The target is bL21, a protein of the large ribosomal subunit from the cyanobacterium Picosynechococcus sp. The site is a patch of strands and adjoining loops, where hydrophobic side chains lie beside backbone groups available for hydrogen bonding.

Target sequence: MSYAIIETGGKQVRVEPGRFYDIERLDVDVDGNHTIEKVLLISDDNGVTVGQPYIDGATVEGTVVDQRRAKKVLVYKMLPKKKTRKKRGHRQYFTRFMIDSIKVGGNVVAAKADA

The starting binder is a 124-residue nanobody: AVQLQASGGGFVQPGGSLRLSCAASGFTFSTYNMGWFRQAPGKEREFVSYIFANGDLTYYADSVKGRFTISRDNSKNTVYLQMNSLRAEDTATYYCAKATGTVRLKTASGDIYWGQGTQVTVSS

Folding the sequences together gives this model.
Amino acid sequence: MSYAIIETGGKQVRVEPGRFYDIERLDVDVDGNHTIEKVLLISDDNGVTVGQPYIDGATVEGTVVDQRRAKKVLVYKMLPKKKTRKKRGHRQYFTRFMIDSIKVGGNVVAAKADA
Amino acid sequence: AVQLQASGGGFVQPGGSLRLSCAASGFTFSTYNMGWFRQAPGKEREFVSYIFANGDLTYYADSVKGRFTISRDNSKNTVYLQMNSLRAEDTATYYCAKATGTVRLKTASGDIYWGQGTQVTVSS
Repeated sequence: MSYAIIETGGKQVRVEPGRFYDIERLDVDVDGNHTIEKVLLISDDNGVTVGQPYIDGATVEGTVVDQRRAKKVLVYKMLPKKKTRKKRGHRQYFTRFMIDSIKVGGNVVAAKADA
Repeated sequence: AVQLQASGGGFVQPGGSLRLSCAASGFTFSTYNMGWFRQAPGKEREFVSYIFANGDLTYYADSVKGRFTISRDNSKNTVYLQMNSLRAEDTATYYCAKATGTVRLKTASGDIYWGQGTQVTVSS
């Protein structure tokens, strides 16, 4: 069972091929490909490889599934004598990112299942 | 010049405990991953434990999980290995290691600077 630890948005995320993760927004359209180069660790059948800080030549390839918005939390206080209510949107965007493969030196170490 | 001074080895009975220390100098200790490896006579050097620079991620060889604990104190430029429930097969020279680049833990290979070893002998 192969996985990687990547760094994205200042966070360390454990990822496995064939799963999607909500990560900090990427400027990539839905269905677009994206390569993550900040790979801290790879665990595979050959053991554990660790970078300092990143593994040279390692990438995690993935596909943007969705551009997600955090749910708004609106707190209204209705003022019956005044029309002072202002619409205020506060949103954080996240990218839902499918992990397609983990590579080292261009060679696929692990990939999502074809079927 | 990079220096790694391992200490704390010795002779101990099975079931006993030892704490190894590795004092580091000549580099910015807090930014480097560190590890412990060991080598028994006639065998290849093998991975024991590894700790990331920030201290939040640690890894252990299966043979030592639950018995050994790696830690670091960046204010003292020191990495430690607490070894509990020692067994005869733990007898080896233990080496402190500084990662200088990518490291493959299972084969004890990659970009590693090795310190001087300290002998641990576990025998009745």

Numbering is sequential along each chain and follows no antibody scheme. At the start, the binder's CDR1 loop meets target G51 and Q52, CDR2 rests on target L41 and V50, and CDR3 pairs with the backbone of target V48 and V50.

Each candidate is an edit of the best design so far, called the template. All structures here are predicted, and every verdict on binding is computed from them rather than measured.

## Candidate 1: R104K

With R104K on the binder, predicted affinity matches the template's. Arginine at this CDR3 position only grazes target V48 and T49, and lysine does the same. The edit preserves a positive charge at a spot with little contact, and the template stays as it is.

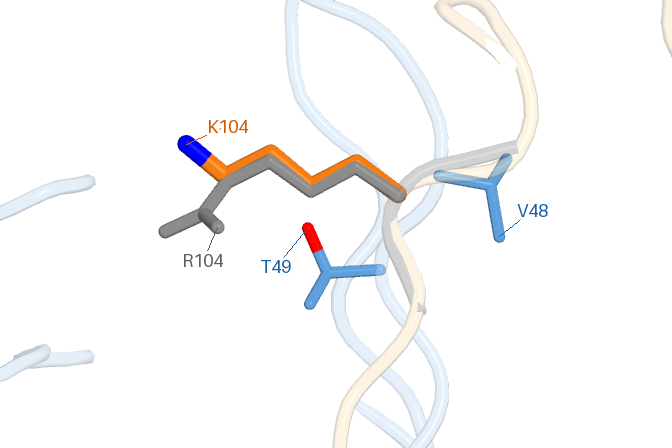
R104K beside target V48 and T49, with the old side chain in gray, the new one in orange and target residues in blue. Dashes in these pictures mark polar contacts in a single prediction; the text follows the consensus of the predictions, so the two can differ.

## Candidate 2: L105F

As a result of L105F, predicted affinity decreases. Either residue at this CDR3 position makes a backbone hydrogen bond with target V48 and lies against target V48 and V50. The contacts do not explain the loss, though a rigid ring may fit the valines less comfortably than leucine does.

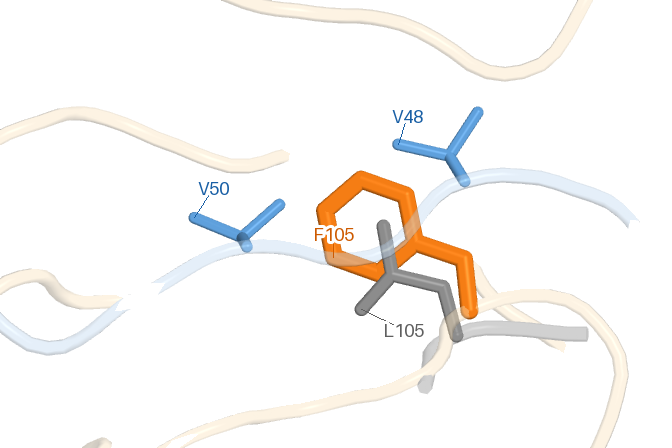
L105F with target V48 and V50.

## Candidate 3: T102N

Computed against the template, T102N is positive for binding. In CDR3, asparagine keeps threonine's hydrogen bond to the backbone of target D56 and adds packing against target I55 and D56. Its slightly longer polar side chain may let it bond and pack at once.

Elsewhere, binder F52 gains contact with target L40, binder L57 with target I5, and binder V103 with target V50, while binder K106 leaves target G47. T102N joins the template.

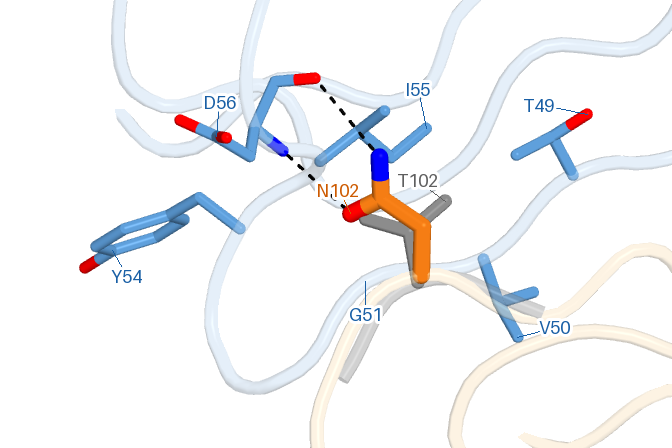
T102N with target T49, V50, G51, Y54, I55 and D56.

## Candidate 4: A99L

For the binder carrying A99L, modelled association is strongly disfavored relative to the template. The small CDR3 alanine sits against target Q52, whereas leucine only brushes target V50 and Q52. Binder F52 and V103 also lose their packing on target V50, suggesting that the extra bulk props the interface apart.

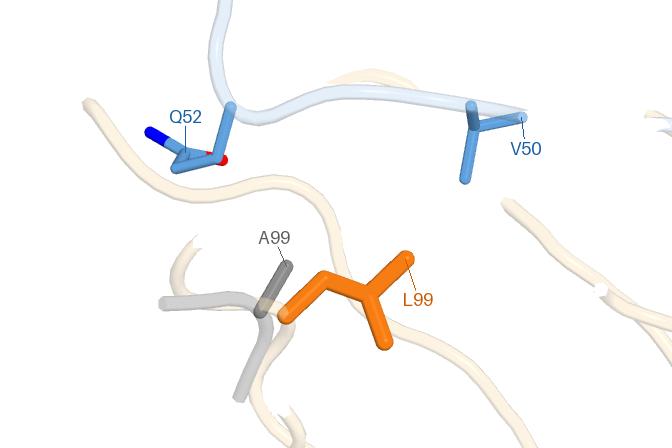
A99L with target V50 and Q52.

## Candidate 5: N102M

The N102M variant has lower predicted affinity than the template. Methionine rests on target T49, giving up asparagine's packing on target I55 and D56 and its hydrogen bond to the D56 backbone. Binder K106 regains target G47, but binder V103 loses its packing on target V50. A hydrophobic contact seems a poor replacement for the amide's interactions.

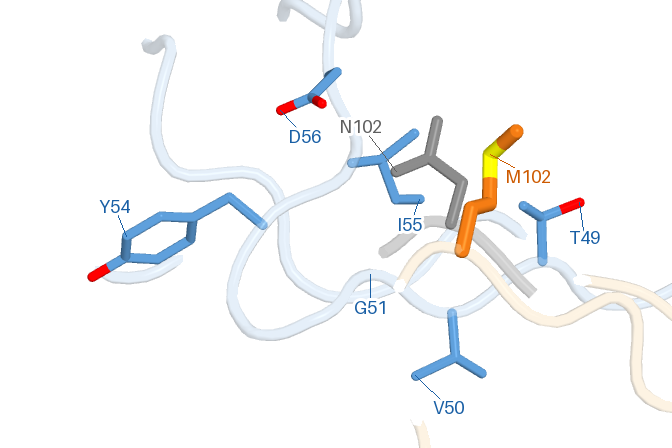
N102M with target T49, V50, G51, Y54, I55 and D56.

## Candidate 6: T100D

After T100D, predicted affinity holds. Threonine and aspartate both have only marginal contact with target Q52, so this CDR3 position seems to accept a negative charge without profiting from it. The template keeps threonine.

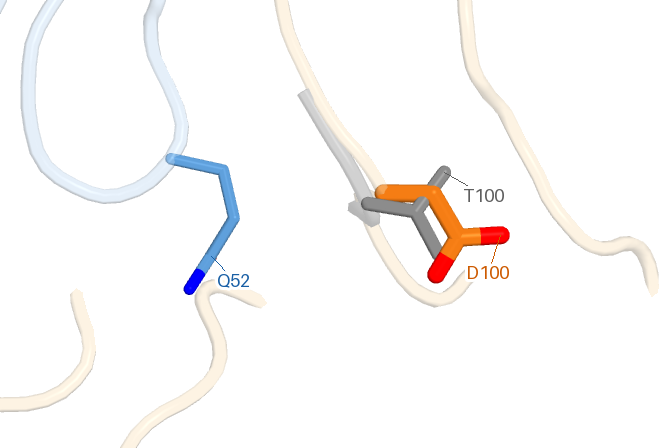
T100D with target Q52.

## Candidate 7: Y32T

The computed outcome of Y32T is flat for binding. Tyrosine in CDR1 leans on target Q52, which the shorter threonine hardly reaches. The ring's contact apparently contributes little, and the template is unchanged.

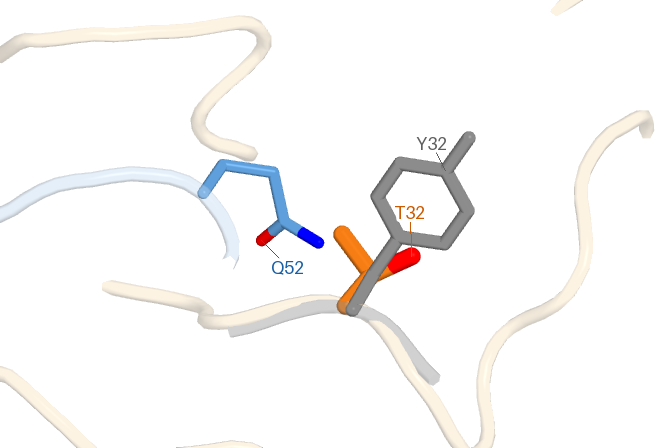
Y32T with target Q52.

## Candidate 8: T31V

With T31V, predicted association is on par with the template. This CDR1 residue hydrogen bonds to target Q52 through its backbone, and valine preserves that bond. That is probably why exchanging a side-chain hydroxyl for a methyl makes little difference. The edit is not kept.

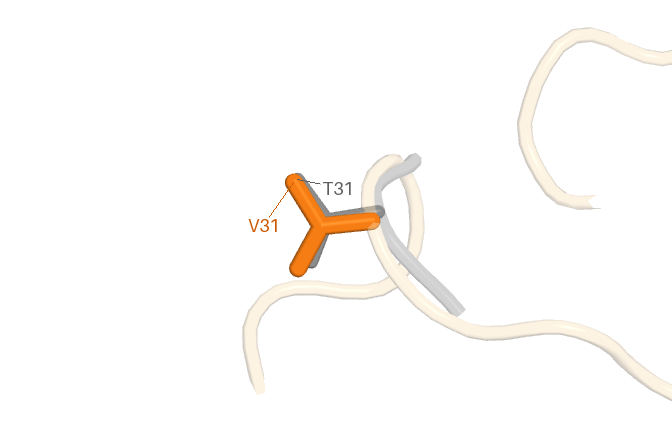
T31V, with no target residue near enough to be drawn.

## Candidate 9: Y32W

With Y32W on the binder, predicted affinity is about level with the template's. Tryptophan lies against target Q52, as tyrosine does. Binder N33 gains a hydrogen bond to target Q52, and binder R104 gains a salt bridge with target D44 and contact with target T49.

However, packing is lost between binder A99 and target Q52, and between binder V103 and target V50. The changes may offset one another, and tyrosine stays.

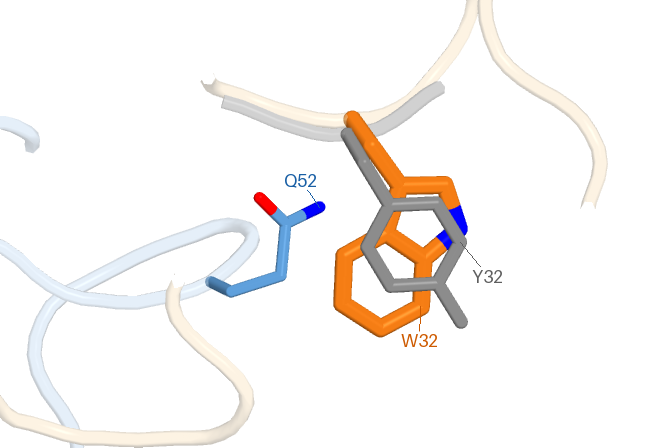
Y32W with target Q52.

## Candidate 10: Y32R

Y32R causes predicted affinity to fall. Arginine still touches target Q52, but the backbones of binder T31 and N33 lose their hydrogen bonds to it. Binder N33 picks up target P53, while binder V103 stops packing on target V50. Since threonine and tryptophan are tolerated here and spare those bonds, their loss is the likeliest cause.

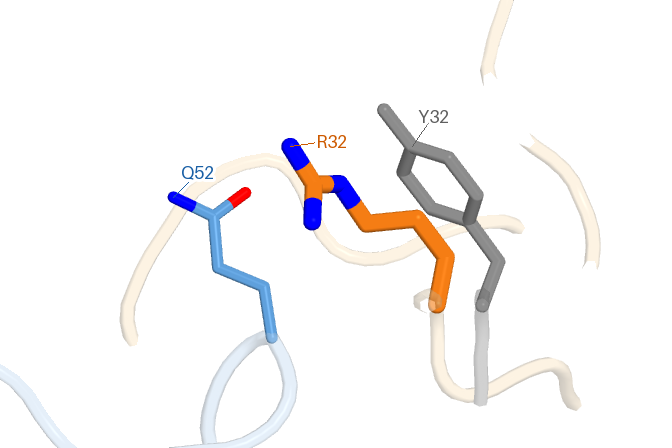
Y32R with target Q52.

## Candidate 11: G101R

Computed against the template, G101R is strongly negative for binding. The CDR3 glycine lightly touches target V50, G51 and Q52. With arginine, the binder cannot be placed reliably, so there are no new contacts to interpret. There may simply be no room for a long, charged side chain.

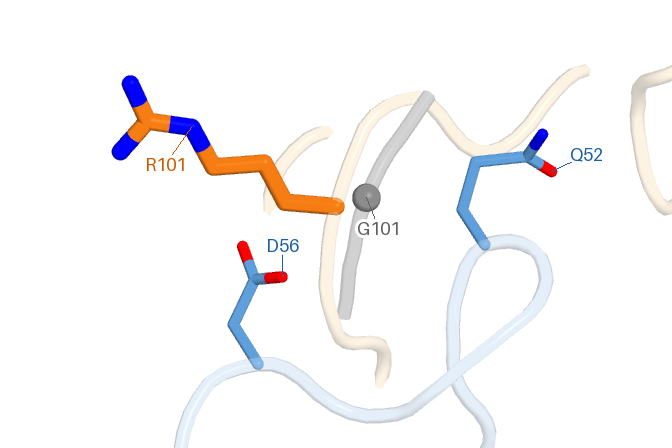
G101R with target Q52 and D56.

## Candidate 12: K106M

For the binder carrying K106M, predicted association is favored over the template. Lysine at this CDR3 position only skims target N46 and V48, whereas methionine settles against V48. A flexible, uncharged side chain plausibly suits that hydrophobic valine better. K106M is carried forward alongside T102N.

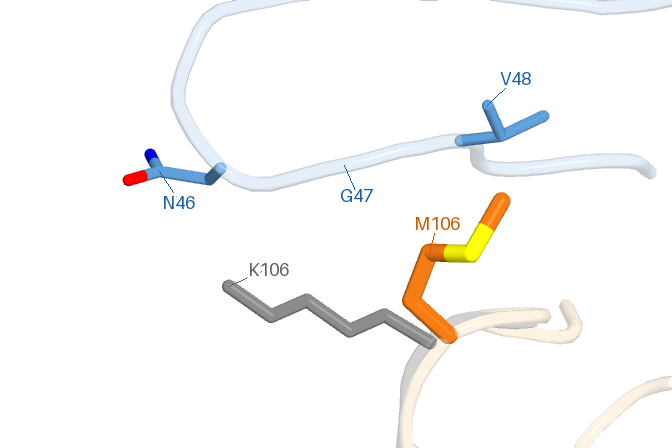
K106M with target N46, G47 and V48.

## Candidate 13: M106W

The M106W variant shows decreased predicted affinity relative to the template. Tryptophan keeps the contact with target V48 and adds target G47, but binder N102 loses its packing on target D56, as does binder V103 on target V50. The large ring may win its local contact at the expense of the rest of CDR3.

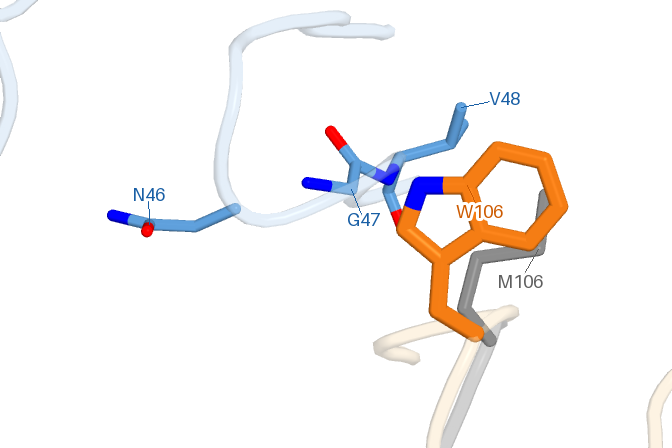
M106W with target N46, G47 and V48.

## Candidate 14: A99L

When A99L is made on the template that now includes K106M, predicted affinity decreases. Alanine here only grazes target Q52, and leucine makes no more than glancing contact with target V50 and Q52. Binder F52 comes away from target L41 and V50, and binder V103 loses its packing on target V50. Again, leucine appears to unseat other residues.

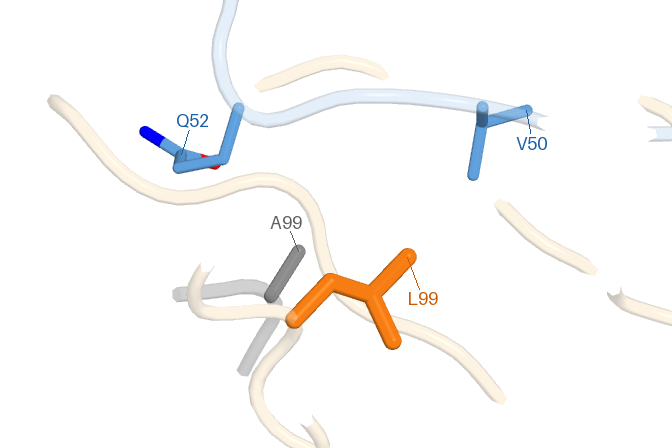
A99L with target V50 and Q52.

## Candidate 15: N102W

The computed effect of N102W on binding is strongly negative. Asparagine nestles against target I55 and D56 and bonds to the D56 backbone, while the tryptophan variant has no dependable bound arrangement. Taken with the threonine and methionine results, this suggests that the position suits a compact polar side chain.

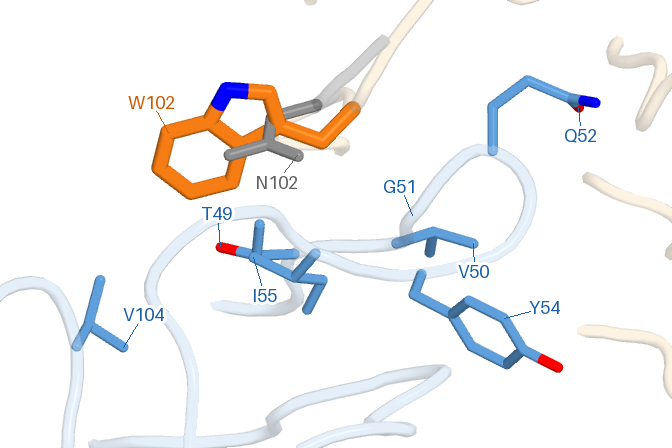
N102W with target T49, V50, G51, Q52, Y54, I55 and V104.

## Candidate 16: Y59I

With Y59I, modelled association is comparable to the template's. The CDR2 tyrosine covers target L41 and V48, while isoleucine retains only L41, and binder M106 gains contact with target G47. A smaller hydrophobic residue seems sufficient here, but the template keeps tyrosine.

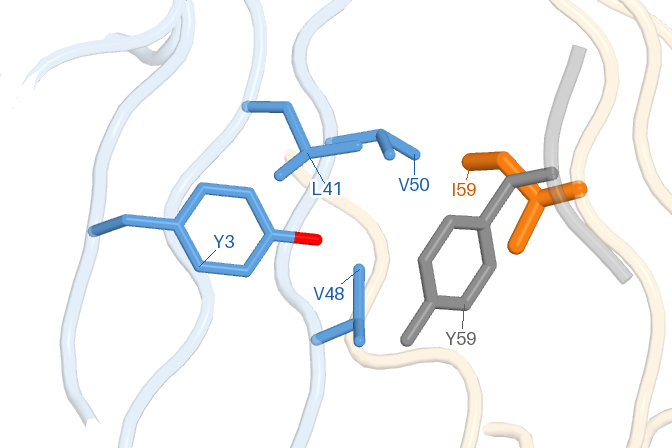
Y59I with target Y3, L41, V48 and V50.

## Candidate 17: L57F

With L57F on the binder, predicted affinity drops below the template's. Leucine in CDR2 rests on target I5. Phenylalanine reaches both I5 and target L41, and binder F52 gains target Q12. These added contacts do not account for the decline, a reminder that touching more of the target need not mean fitting it better.

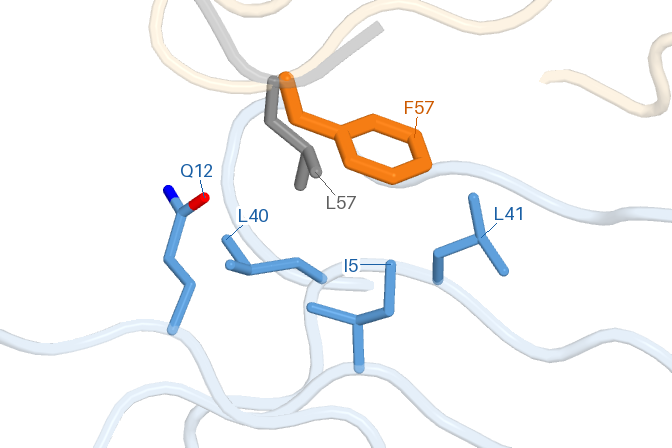
L57F with target I5, Q12, L40 and L41.

## Candidate 18: N33S

Following N33S, predicted affinity holds steady. Serine loses asparagine's hydrogen bond to the backbone of target G51, but its own backbone still bonds to target Q52. This fits the idea that CDR1 relies more on its backbone than on its side chains. Asparagine remains in the template.

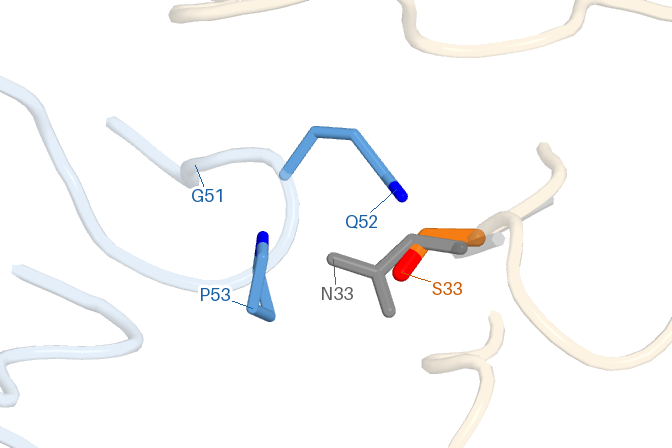
N33S with target G51, Q52 and P53.

## Candidate 19: Y50F

Computed against the template, Y50F is positive for binding. Both rings at this CDR2 position sit against target V50, so the contacts offer no direct explanation. One possibility is that removing the hydroxyl avoids the cost of burying a polar group beside a hydrophobic surface. Y50F joins the template.

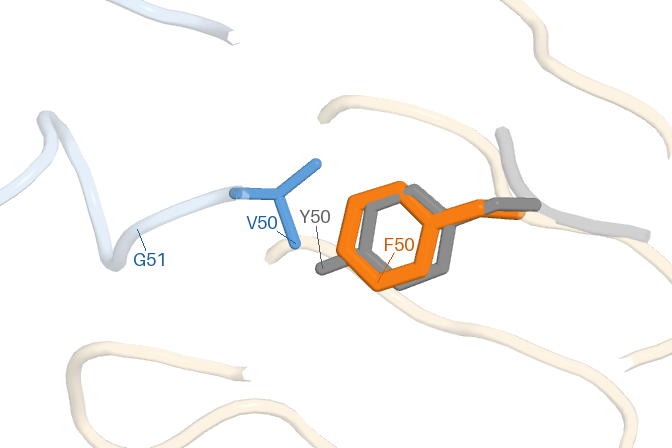
Binder edit Y50F with target V50 and G51.

## The resulting design

The best design overall carries Y50F/T102N/K106M. It is predicted to bind far better than the starting nanobody, and its interface is modelled with confidence.

Final sequence: AVQLQASGGGFVQPGGSLRLSCAASGFTFSTYNMGWFRQAPGKEREFVSFIFANGDLTYYADSVKGRFTISRDNSKNTVYLQMNSLRAEDTATYYCAKATGNVRLMTASGDIYWGQGTQVTVSS

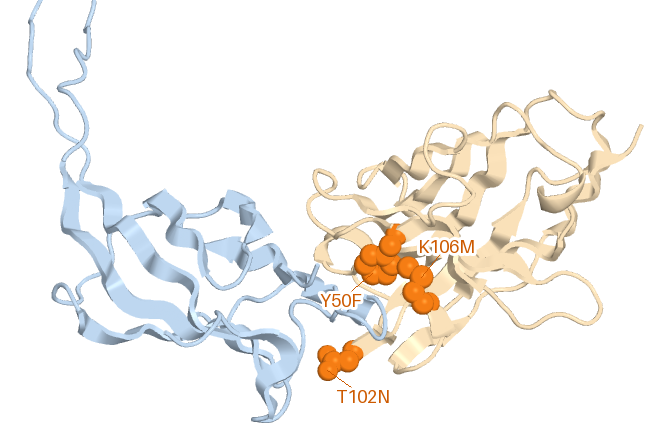
The whole final complex, with the target in pale blue, the binder in pale orange and side chains that differ from the start as orange spheres.

## What this target wants

The predictions favor a binder whose CDR3 pairs with the target's strand, with backbone hydrogen bonds from binder V103 to target V50 and from binder L105 to target V48. Around that pairing, they favor hydrophobic side chains of the right size: binder F50 on target V50, binder F52 across target L40, L41 and V50, binder L57 on target I5, and binder L105 and M106 on target V48. Binder position 59 can cover target L41 with either tyrosine or isoleucine.

At the polar edge, asparagine is the best of the residues tried at binder position 102, where it bonds to the backbone of target D56 and packs beside target I55. CDR1 does best when the backbones of binder residues 31 and 33 keep their bonds to target Q52. Its side chains have some latitude, as do binder positions 100 and 104.

The predictions disfavor bulk in place of binder A99 or G101, large hydrophobic residues at 102, arginine at 32, and aromatic rings in place of binder L57, L105 or M106. They lean toward modest changes that improve the local fit while leaving the backbone bonds and neighboring packing intact.